The target is an ACT domain-containing protein from Azotobacter chroococcum.

Target sequence: MRIKILCQNRVGLLRDILDLLLESGVDVVRGEVGGEQGEAIYLACPDLVDQQLQALMPRLKGIGGVSEVEPLPGERRCGDADALPGGFSLDGSLGEIVGRFEKAVLQRLLGEYPSSRLLARRLGVSHTTIANKLRQHGLGRE

Starting antibody Fv, with the heavy and light chains each numbered sequentially: VH: QVQLQQPGSELVRPGASVKLSCKASGYGFGIFLEHWVKQRPGQGLEWIGNIKANKGRTNYNEKFKRKATLTVDTSSNTAYMELSSLTSEDSAVYFCTVIVMEYWGQGTSVTVSS VL: DVVMTQTPLSLPVSLGDQASISCRSSQSLDDENYPPKVHWYLQKPGQSPKLLIYKVSTRISGVPDRFSGSGSGTDFTLKISRVEAEDLGVYFCSQSDVRSSTFGGGTKLEIK

Computed backbone of the complex, before any changes:
């Protein structure tokens, strides 16, 4: 199954989602960021079915920043959606995965919020935190 | 609703084995990690291990690695824990729990008595 | 192996008091910029443990806002701002990951 998570994206959001899924025993093999401001997260959970998603729904919706969680109908072919900018690999450590997700979100937002101060205001975190993350991801000189 | 059903009690002899059941309902059995926890009377909680049935994966607390064996039967949506070579130290309540240990069975009271 | 040590072992209170329960891990549980996987449970007599607080400070749905969690590194705290009779019982902290979990020894919250 693939699931679509509508969200107000924030630092730590994907980490909170993945902590819940992985500690519950749900495998996640692929992720993707959608929307102009990263307001959609798509996760491929190959063994998950509707009854299991419904059992997780109260916890998923309880994560700060999550507004809706929807199953995507049918099998999704490798193609248009998988080729979208903002796809990220689930290879490596959790920190590496979250880092790739953060980079994808920051890249989407830099077009409208081209400085660490504007990004910090948009994302609800300190200017210093955003400046450090932009440097870490090679996305800015600020 | 997520529910885990356990029998209320088991009376067993020293040196025997017992197989405790935990029947799941209200969620898709086999994907989530099913955990087992021991509580002796008036004492704290000890994590025994977990099992992910659809992958056959188990993790055990080293203390219980030679005491407990975790299995599942996906056709009956039931997790099992077998405790072997029972002694009075094994007299306890045993819980099953699922989904980051949020949902708990009511526990099975095991009494090891001559 | 991570050891979780709770203090106090017994906490006598009057109804309406504040209560504070401490949990210390044998090693730092910090994960840069993310809450540690430290959780709090309440077990009432004859009942299963009930999850109250997930990942240091997140209240589970239906848990009253008089419960709050905090902490980092090796030191974690559960606070109850005004103890009610329904809050009496044994509190456990825990830490978790996919491959293991560890519980603290428990703190009995009881009437003076």
């Amino acid at each position: 199954m693939r699931i679509k998570i509508l969200c107000q994206n924030r630092v730590g959001l994907l980490r909170d989602i993945l902590d819940l899924l992985l500690e519950s025993g749900v495998d996640v093999v692929r992720g993707e960021v959608g929307g102009e401001q990263g307001e959609a997260i798509y996760l491929a959970c190959p063994d998950l079915v509707d009854q299991q998603l419904q059992a997780l729904m109260p916890r998923l919706k309880g994560i700060g920043g999550v507004s809706e969680v929807e199953p995507l109908p049918g099998e999704r072919r490798c193609g248009d959606a998988d080729a979208l900018p903002g796809g990220f690999s689930l290879d490596g450590s959790l920190g590496e995965i979250v880092g790739r997700f953060e980079k994808a979100v920051l890249q989407r937002l830099l077009g409208e919020y081209p400085s660490s101060r504007l990004l910090a205001r948009r994302l609800g975190v300190s200017h210093t935190t955003i400046a450090n993350k932009l440097r870490q991801h090679g996305l800015g000189r600020e | 609703q997520v529910q885990l059903q356990q029998p209320g009690s088991e009376l067993v002899r020293p040196g025997a084995s017992v197989k405790l059941s935990c029947k799941a309902s209200g969620y898709g059995f086999g994907i989530f990690l099913e955990h087992w926890v021991k509580q002796r009377p008036g004492q704290g909680l000890e994590w025994i291990g977990n099992i992910k049935a659809n992958k056959g994966r188990t993790n055990y607390n080293e203390k219980f690695k030679r005491k407990a064996t975790l299995t599942v039967d996906t056709s009956s949506n039931t997790a099992y824990m077998e405790l072997s070579s029972l002694t009075s130290e094994d007299s306890a309540v045993y819980f099953c729990t699922v989904i980051v240990m949020e949902y708990w069975g009511q526990g099975t009271s095991v009494t090891v008595s001559s | 192996d991570v050891v979780m040590t709770q203090t106090p072992l017994s906490l006598p209170v009057s109804l309406g008091d504040q209560a504070s329960i401490s949990c210390r891990s044998s090693q730092s549980l910090d994960d840069e910029n993310y809450p540690p996987k430290v959780h709090w449970y309440l077990q009432k007599p004859g009942q299963s443990p009930k999850l109250l607080i997930y990942k240091v400070s997140t209240r589970i749905s239906g848990v009253p806002d008089r419960f709050s969690g905090s902490g980092s590194g090796t030191d974690f705290t559960l606070k109850i701002s005004r103890v009610e009779a329904e809050d009496l019982g044994v509190y456990f902290c825990s830490q978790s990951d996919v491959r293991s979990s560890t519980f603290g020894g428990g703190t009995k919250l009881e009437i003076k």

All structures and binding effects here are computed, not measured, so they may be mistaken.

The first mutant is heavy L33G, and computed binding goes down sharply. In the starting design, heavy L33 in CDR-H1 rests against target S24 and G25 and forms a backbone-to-backbone hydrogen bond with S24. The glycine version has no reliable pose, so its contacts can't be read. Glycine could make the same hydrogen bond in principle, so the likely cost is lost packing and a floppier loop. The starting design remains the baseline.

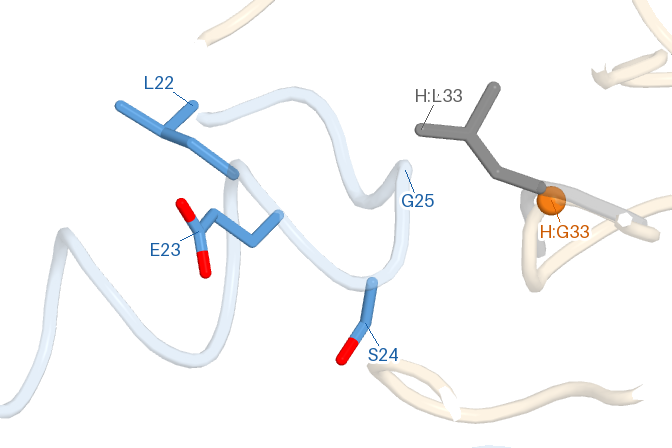
Heavy L33G, overlaid on the earlier design's pose near target L22, E23, S24 and G25, with the old side chain gray, the new one orange and target residues blue. Only one of the repeated predictions is pictured each time, with dashes for its possible hydrogen bonds; the discussion ignores those that don't recur across predictions.

Heavy V100A, in CDR-H3, is a much better predicted binder. Both valine and alanine lie against target E23, so the differences show up elsewhere. Light V98 trades its packing on E23 for a backbone hydrogen bond to it, light K55 now packs against target D19, and heavy N54 loses its hydrogen bond to target D47. The smaller side chain may let the light chain settle more comfortably against this target helix. This mutant becomes the baseline.

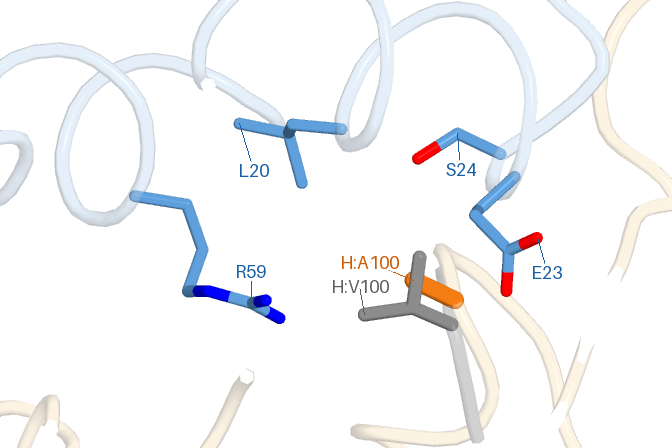
Heavy V100A with target L20, E23, S24 and R59.

With heavy A100G, predicted affinity decreases steeply. Glycine only grazes target E23, S24 and R59, and both light-chain contacts gained with alanine disappear. Taken together, the three residues suggest a tight size preference: valine is a little bulky, glycine leaves a gap or loosens the loop, and a single methyl group fits. Alanine stays.

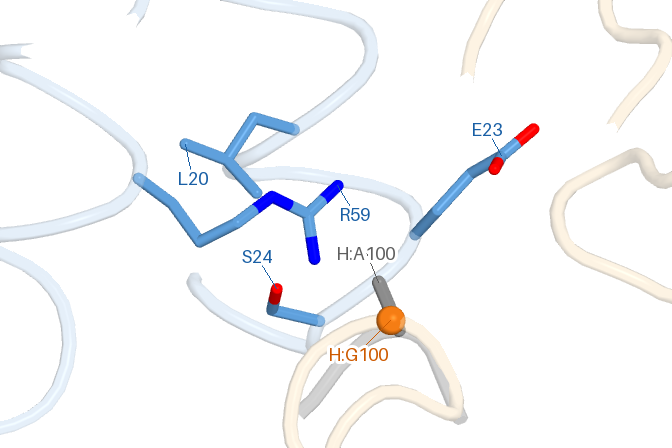
Heavy A100G beside target L20, E23, S24 and R59.

The modelled interaction gets far weaker with heavy F32Y in CDR-H1. Phenylalanine sits among target S24, V26, Q52 and L56. Tyrosine keeps all of that and adds a hydrogen bond to the Q52 backbone, while heavy N54 regains its bond to target D47. The contacts alone don't explain the drop, but a hydroxyl may be costly to bury in this snug, partly hydrophobic site. The baseline keeps phenylalanine.

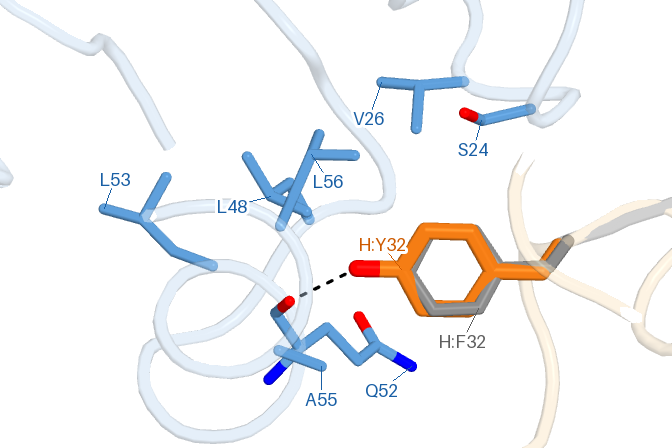
Heavy F32Y among target S24, V26, L48, Q52, L53, A55 and L56.

Light D97N, in CDR-L3, leaves computed binding essentially unchanged. Removing a negative charge near target E23 might sound helpful, but aspartate and asparagine both make only glancing contact with it. The position is probably too peripheral for its charge to matter, and the swap is not kept.

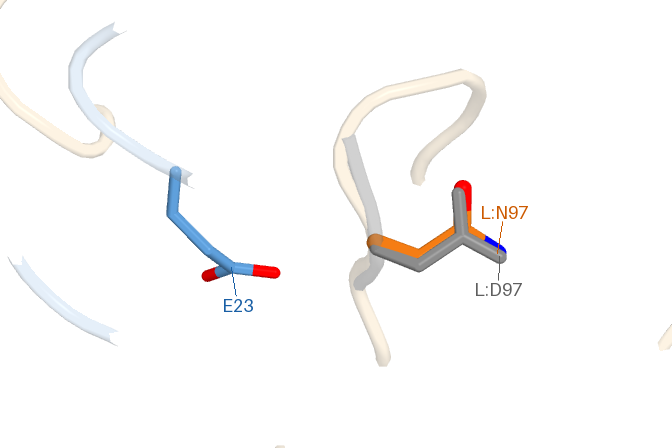
Light D97N near target E23.

Heavy I99F makes a much poorer predicted binder. In the baseline, this CDR-H3 isoleucine just brushes target S24, A55, L56 and R59. Phenylalanine packs against A55 and L56 and gains a backbone hydrogen bond to R59, and the bond from heavy N54 to target D47 returns. However, light V98 loses its backbone hydrogen bond to target E23. The ring may win its local contacts by nudging the rest of the antibody out of place. Isoleucine stays.

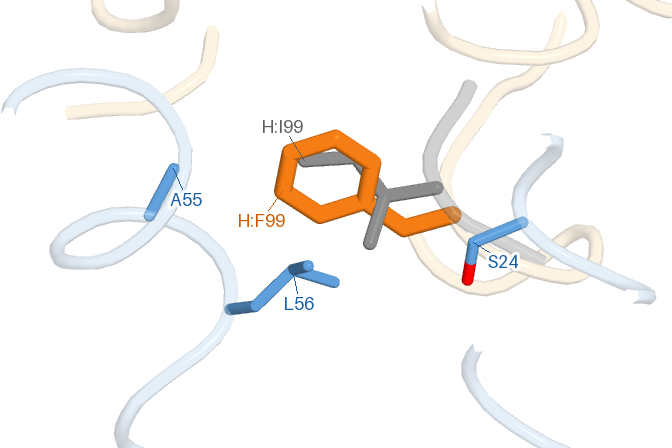
Heavy I99F with target S24, A55 and L56.

Predicted affinity increases with heavy F29T in CDR-H1. The phenylalanine hardly reaches target Q52, and threonine has no consistent target contact, so the effect is probably indirect. In CDR-H2, heavy K52 gains packing on target G25 and a salt bridge with target D47, and heavy R57 pairs with target D27. Heavy I31 gives up its packing on target L48. Position 29 usually helps support CDR-H1, and a smaller residue may let the neighbouring loops shift toward these acidic side chains. The new baseline carries V100A and F29T.

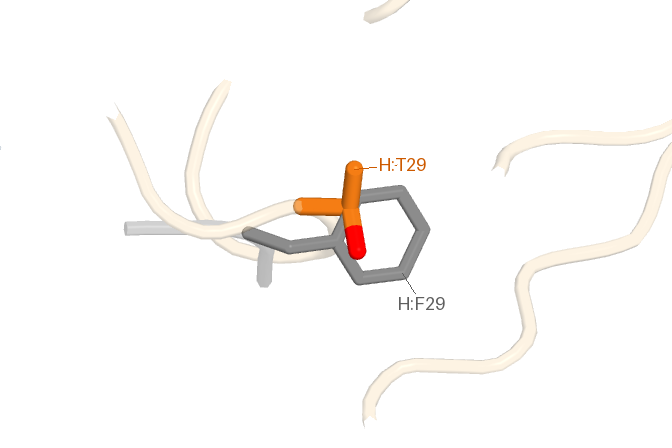
Heavy F29T, with no target residue close enough to be drawn.

For heavy I31K, also in CDR-H1, the modelled interaction is about as strong as before. Lysine leans on target Q52 as isoleucine does, and forms no salt bridge with nearby target D47. Elsewhere, heavy K52 adds a salt bridge to target D27 while heavy A100 loses its packing on target E23, changes that may offset each other. The baseline is unchanged.

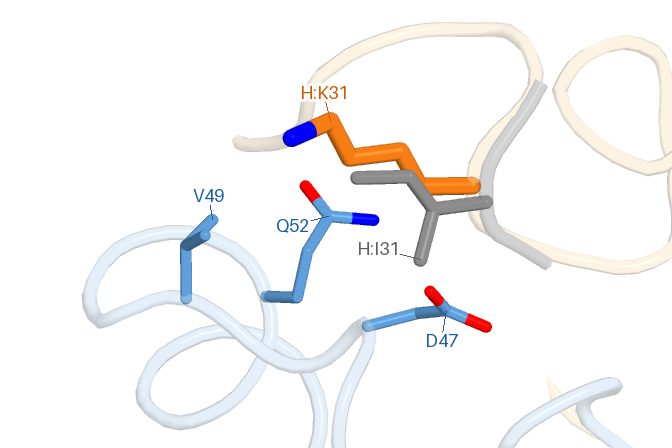
Heavy I31K near target D47, V49 and Q52.

Heavy I31T is neither a better nor a poorer predicted binder. Threonine preserves the packing on target Q52 and adds a hydrogen bond to it. That bond may only repay the cost of taking water away from the two polar groups. This swap is also set aside.

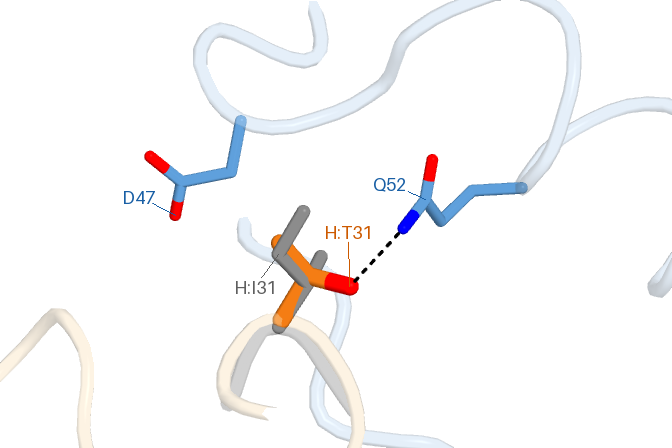
Heavy I31T with target D47 and Q52.

Computed binding goes down with light I60W in CDR-L2. Isoleucine and tryptophan both lie against target R59, and the only new contact is the hydrogen bond from heavy N54 to target D47. Tryptophan often stacks well on arginine, and the contacts don't show why it does worse here. It may be too large for a spot where light Y54 and heavy E102 also meet R59. The baseline retains isoleucine.

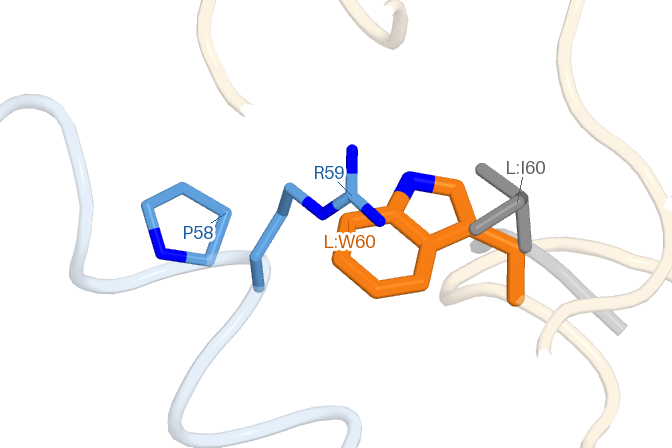
Light I60W beside target P58 and R59.

Heavy G26L, at the start of CDR-H1, makes the modelled interaction much weaker. Glycine skims target Q51 and A55, and leucine skims only Q51, so the added bulk buys no real packing. Heavy K52 loses its salt bridge with target D47, although heavy K55 gains one with target D27. Glycine here often adopts backbone angles that other residues tolerate poorly, so leucine may distort the loop. Glycine stays.

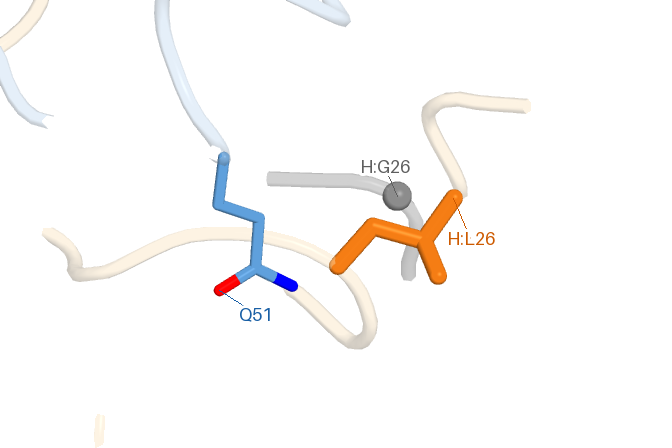
Heavy G26L near target Q51.

Predicted affinity holds roughly steady with heavy I31Y. Tyrosine takes over the packing on target Q52, heavy G28 gains a backbone hydrogen bond to target Q51, and heavy K52 adds a salt bridge to target D27. The site seems open enough to accept a ring, but the extra contacts bring no net benefit and the baseline stands.

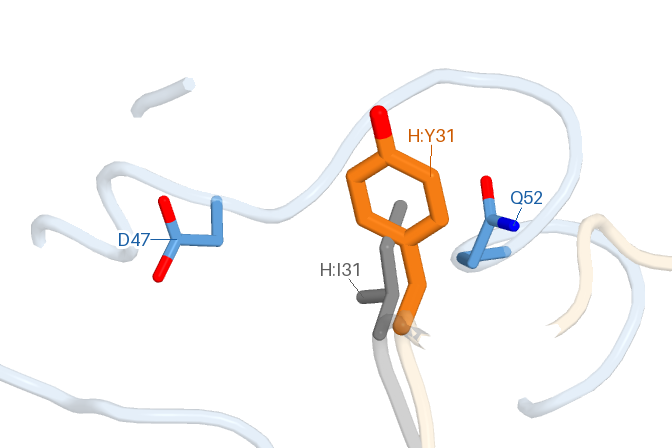
Heavy I31Y with target D47 and Q52.

Heavy V at this position, the swap I31V, gives a better predicted binder. Valine packs against target D47 as well as Q52. Heavy G28 gains its backbone hydrogen bond to target Q51, while heavy K55 loses a salt bridge with D47. Tyrosine brings that same G28 bond without improving, so the bond is unlikely to be the whole explanation. More plausibly, a compact nonpolar side chain fits between D47 and Q52 better than the larger residues or the similarly sized but polar threonine. I31V joins the baseline.

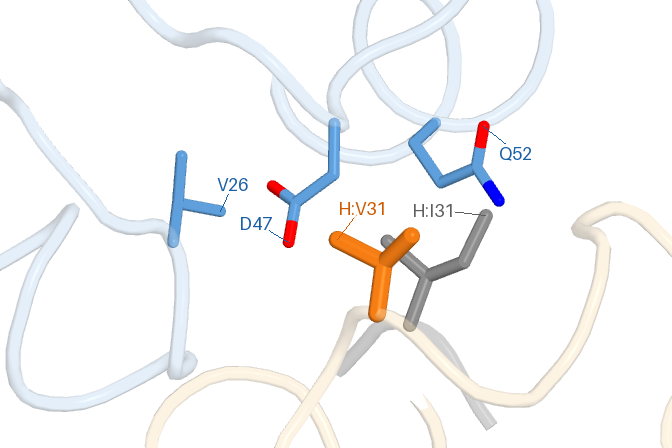
Heavy I31V with target V26, D47 and Q52.

With light Y34Q in CDR-L1, computed binding goes down a long way. The tyrosine packs against target G12, R15 and V98, whereas glutamine reaches only R15. Light N33 gains a backbone hydrogen bond to R15, but light D31 loses its salt bridge to that arginine. Target E23 also loses packing from light K37 and the backbone hydrogen bond from light V98. The ring probably braces this whole side of the interface, and the swap is dropped.

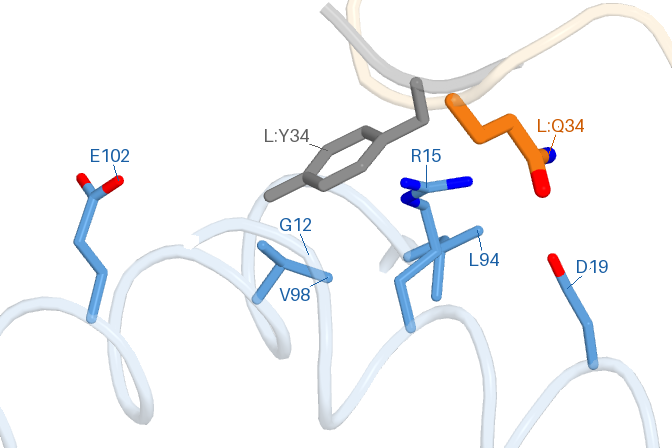
Light Y34Q among target G12, R15, D19, L94, V98 and E102.

The best design overall carries heavy F29T, I31V and V100A. It is a much better predicted binder than the start, with a confidently modelled interface.

Final design: VH: QVQLQQPGSELVRPGASVKLSCKASGYGTGVFLEHWVKQRPGQGLEWIGNIKANKGRTNYNEKFKRKATLTVDTSSNTAYMELSSLTSEDSAVYFCTVIAMEYWGQGTSVTVSS VL: DVVMTQTPLSLPVSLGDQASISCRSSQSLDDENYPPKVHWYLQKPGQSPKLLIYKVSTRISGVPDRFSGSGSGTDFTLKISRVEAEDLGVYFCSQSDVRSSTFGGGTKLEIK

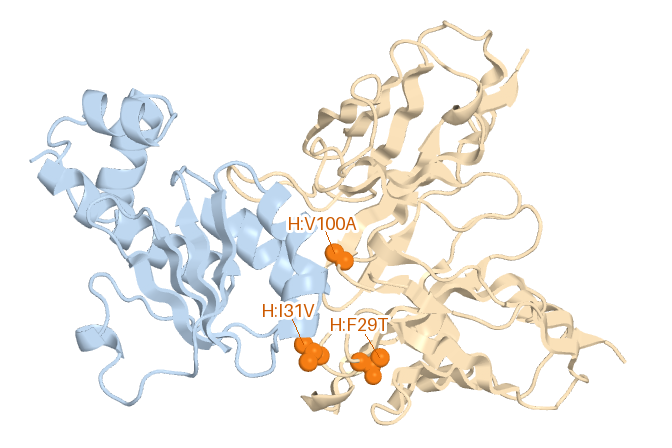
The whole final complex, with the target pale blue, the binder pale orange and side chains that differ from the start as orange spheres.

For this target, the predictions favor close fit over added bulk. On the heavy chain, that means phenylalanine at 32 against target V26, Q52, A55 and L56, leucine at 33 along target S24 and G25, and isoleucine at 99. Smaller residues do best nearby: alanine at 100 against target E23, valine at 31 between target D47 and Q52, and threonine at 29 behind the interface. On the light chain, they favor the ring of Y34 over target G12, R15 and V98, and isoleucine at 60 beside target R59.

Complementary charges surround this packing in the model, although none of these pairs is swapped directly. Light K37 and K55 meet target D16, D19 and E23, and heavy K52 and R57 meet target D47 and D27. Light D31 and heavy E102 pair with target R15 and R59, respectively.

The predictions argue against glycine at heavy 33 or 100, leucine in place of heavy G26, a hydroxyl on heavy F32, large rings at heavy 99 or light 60, and glutamine in place of light Y34. An extra hydrogen bond or salt bridge is not, by itself, a sign of better predicted binding.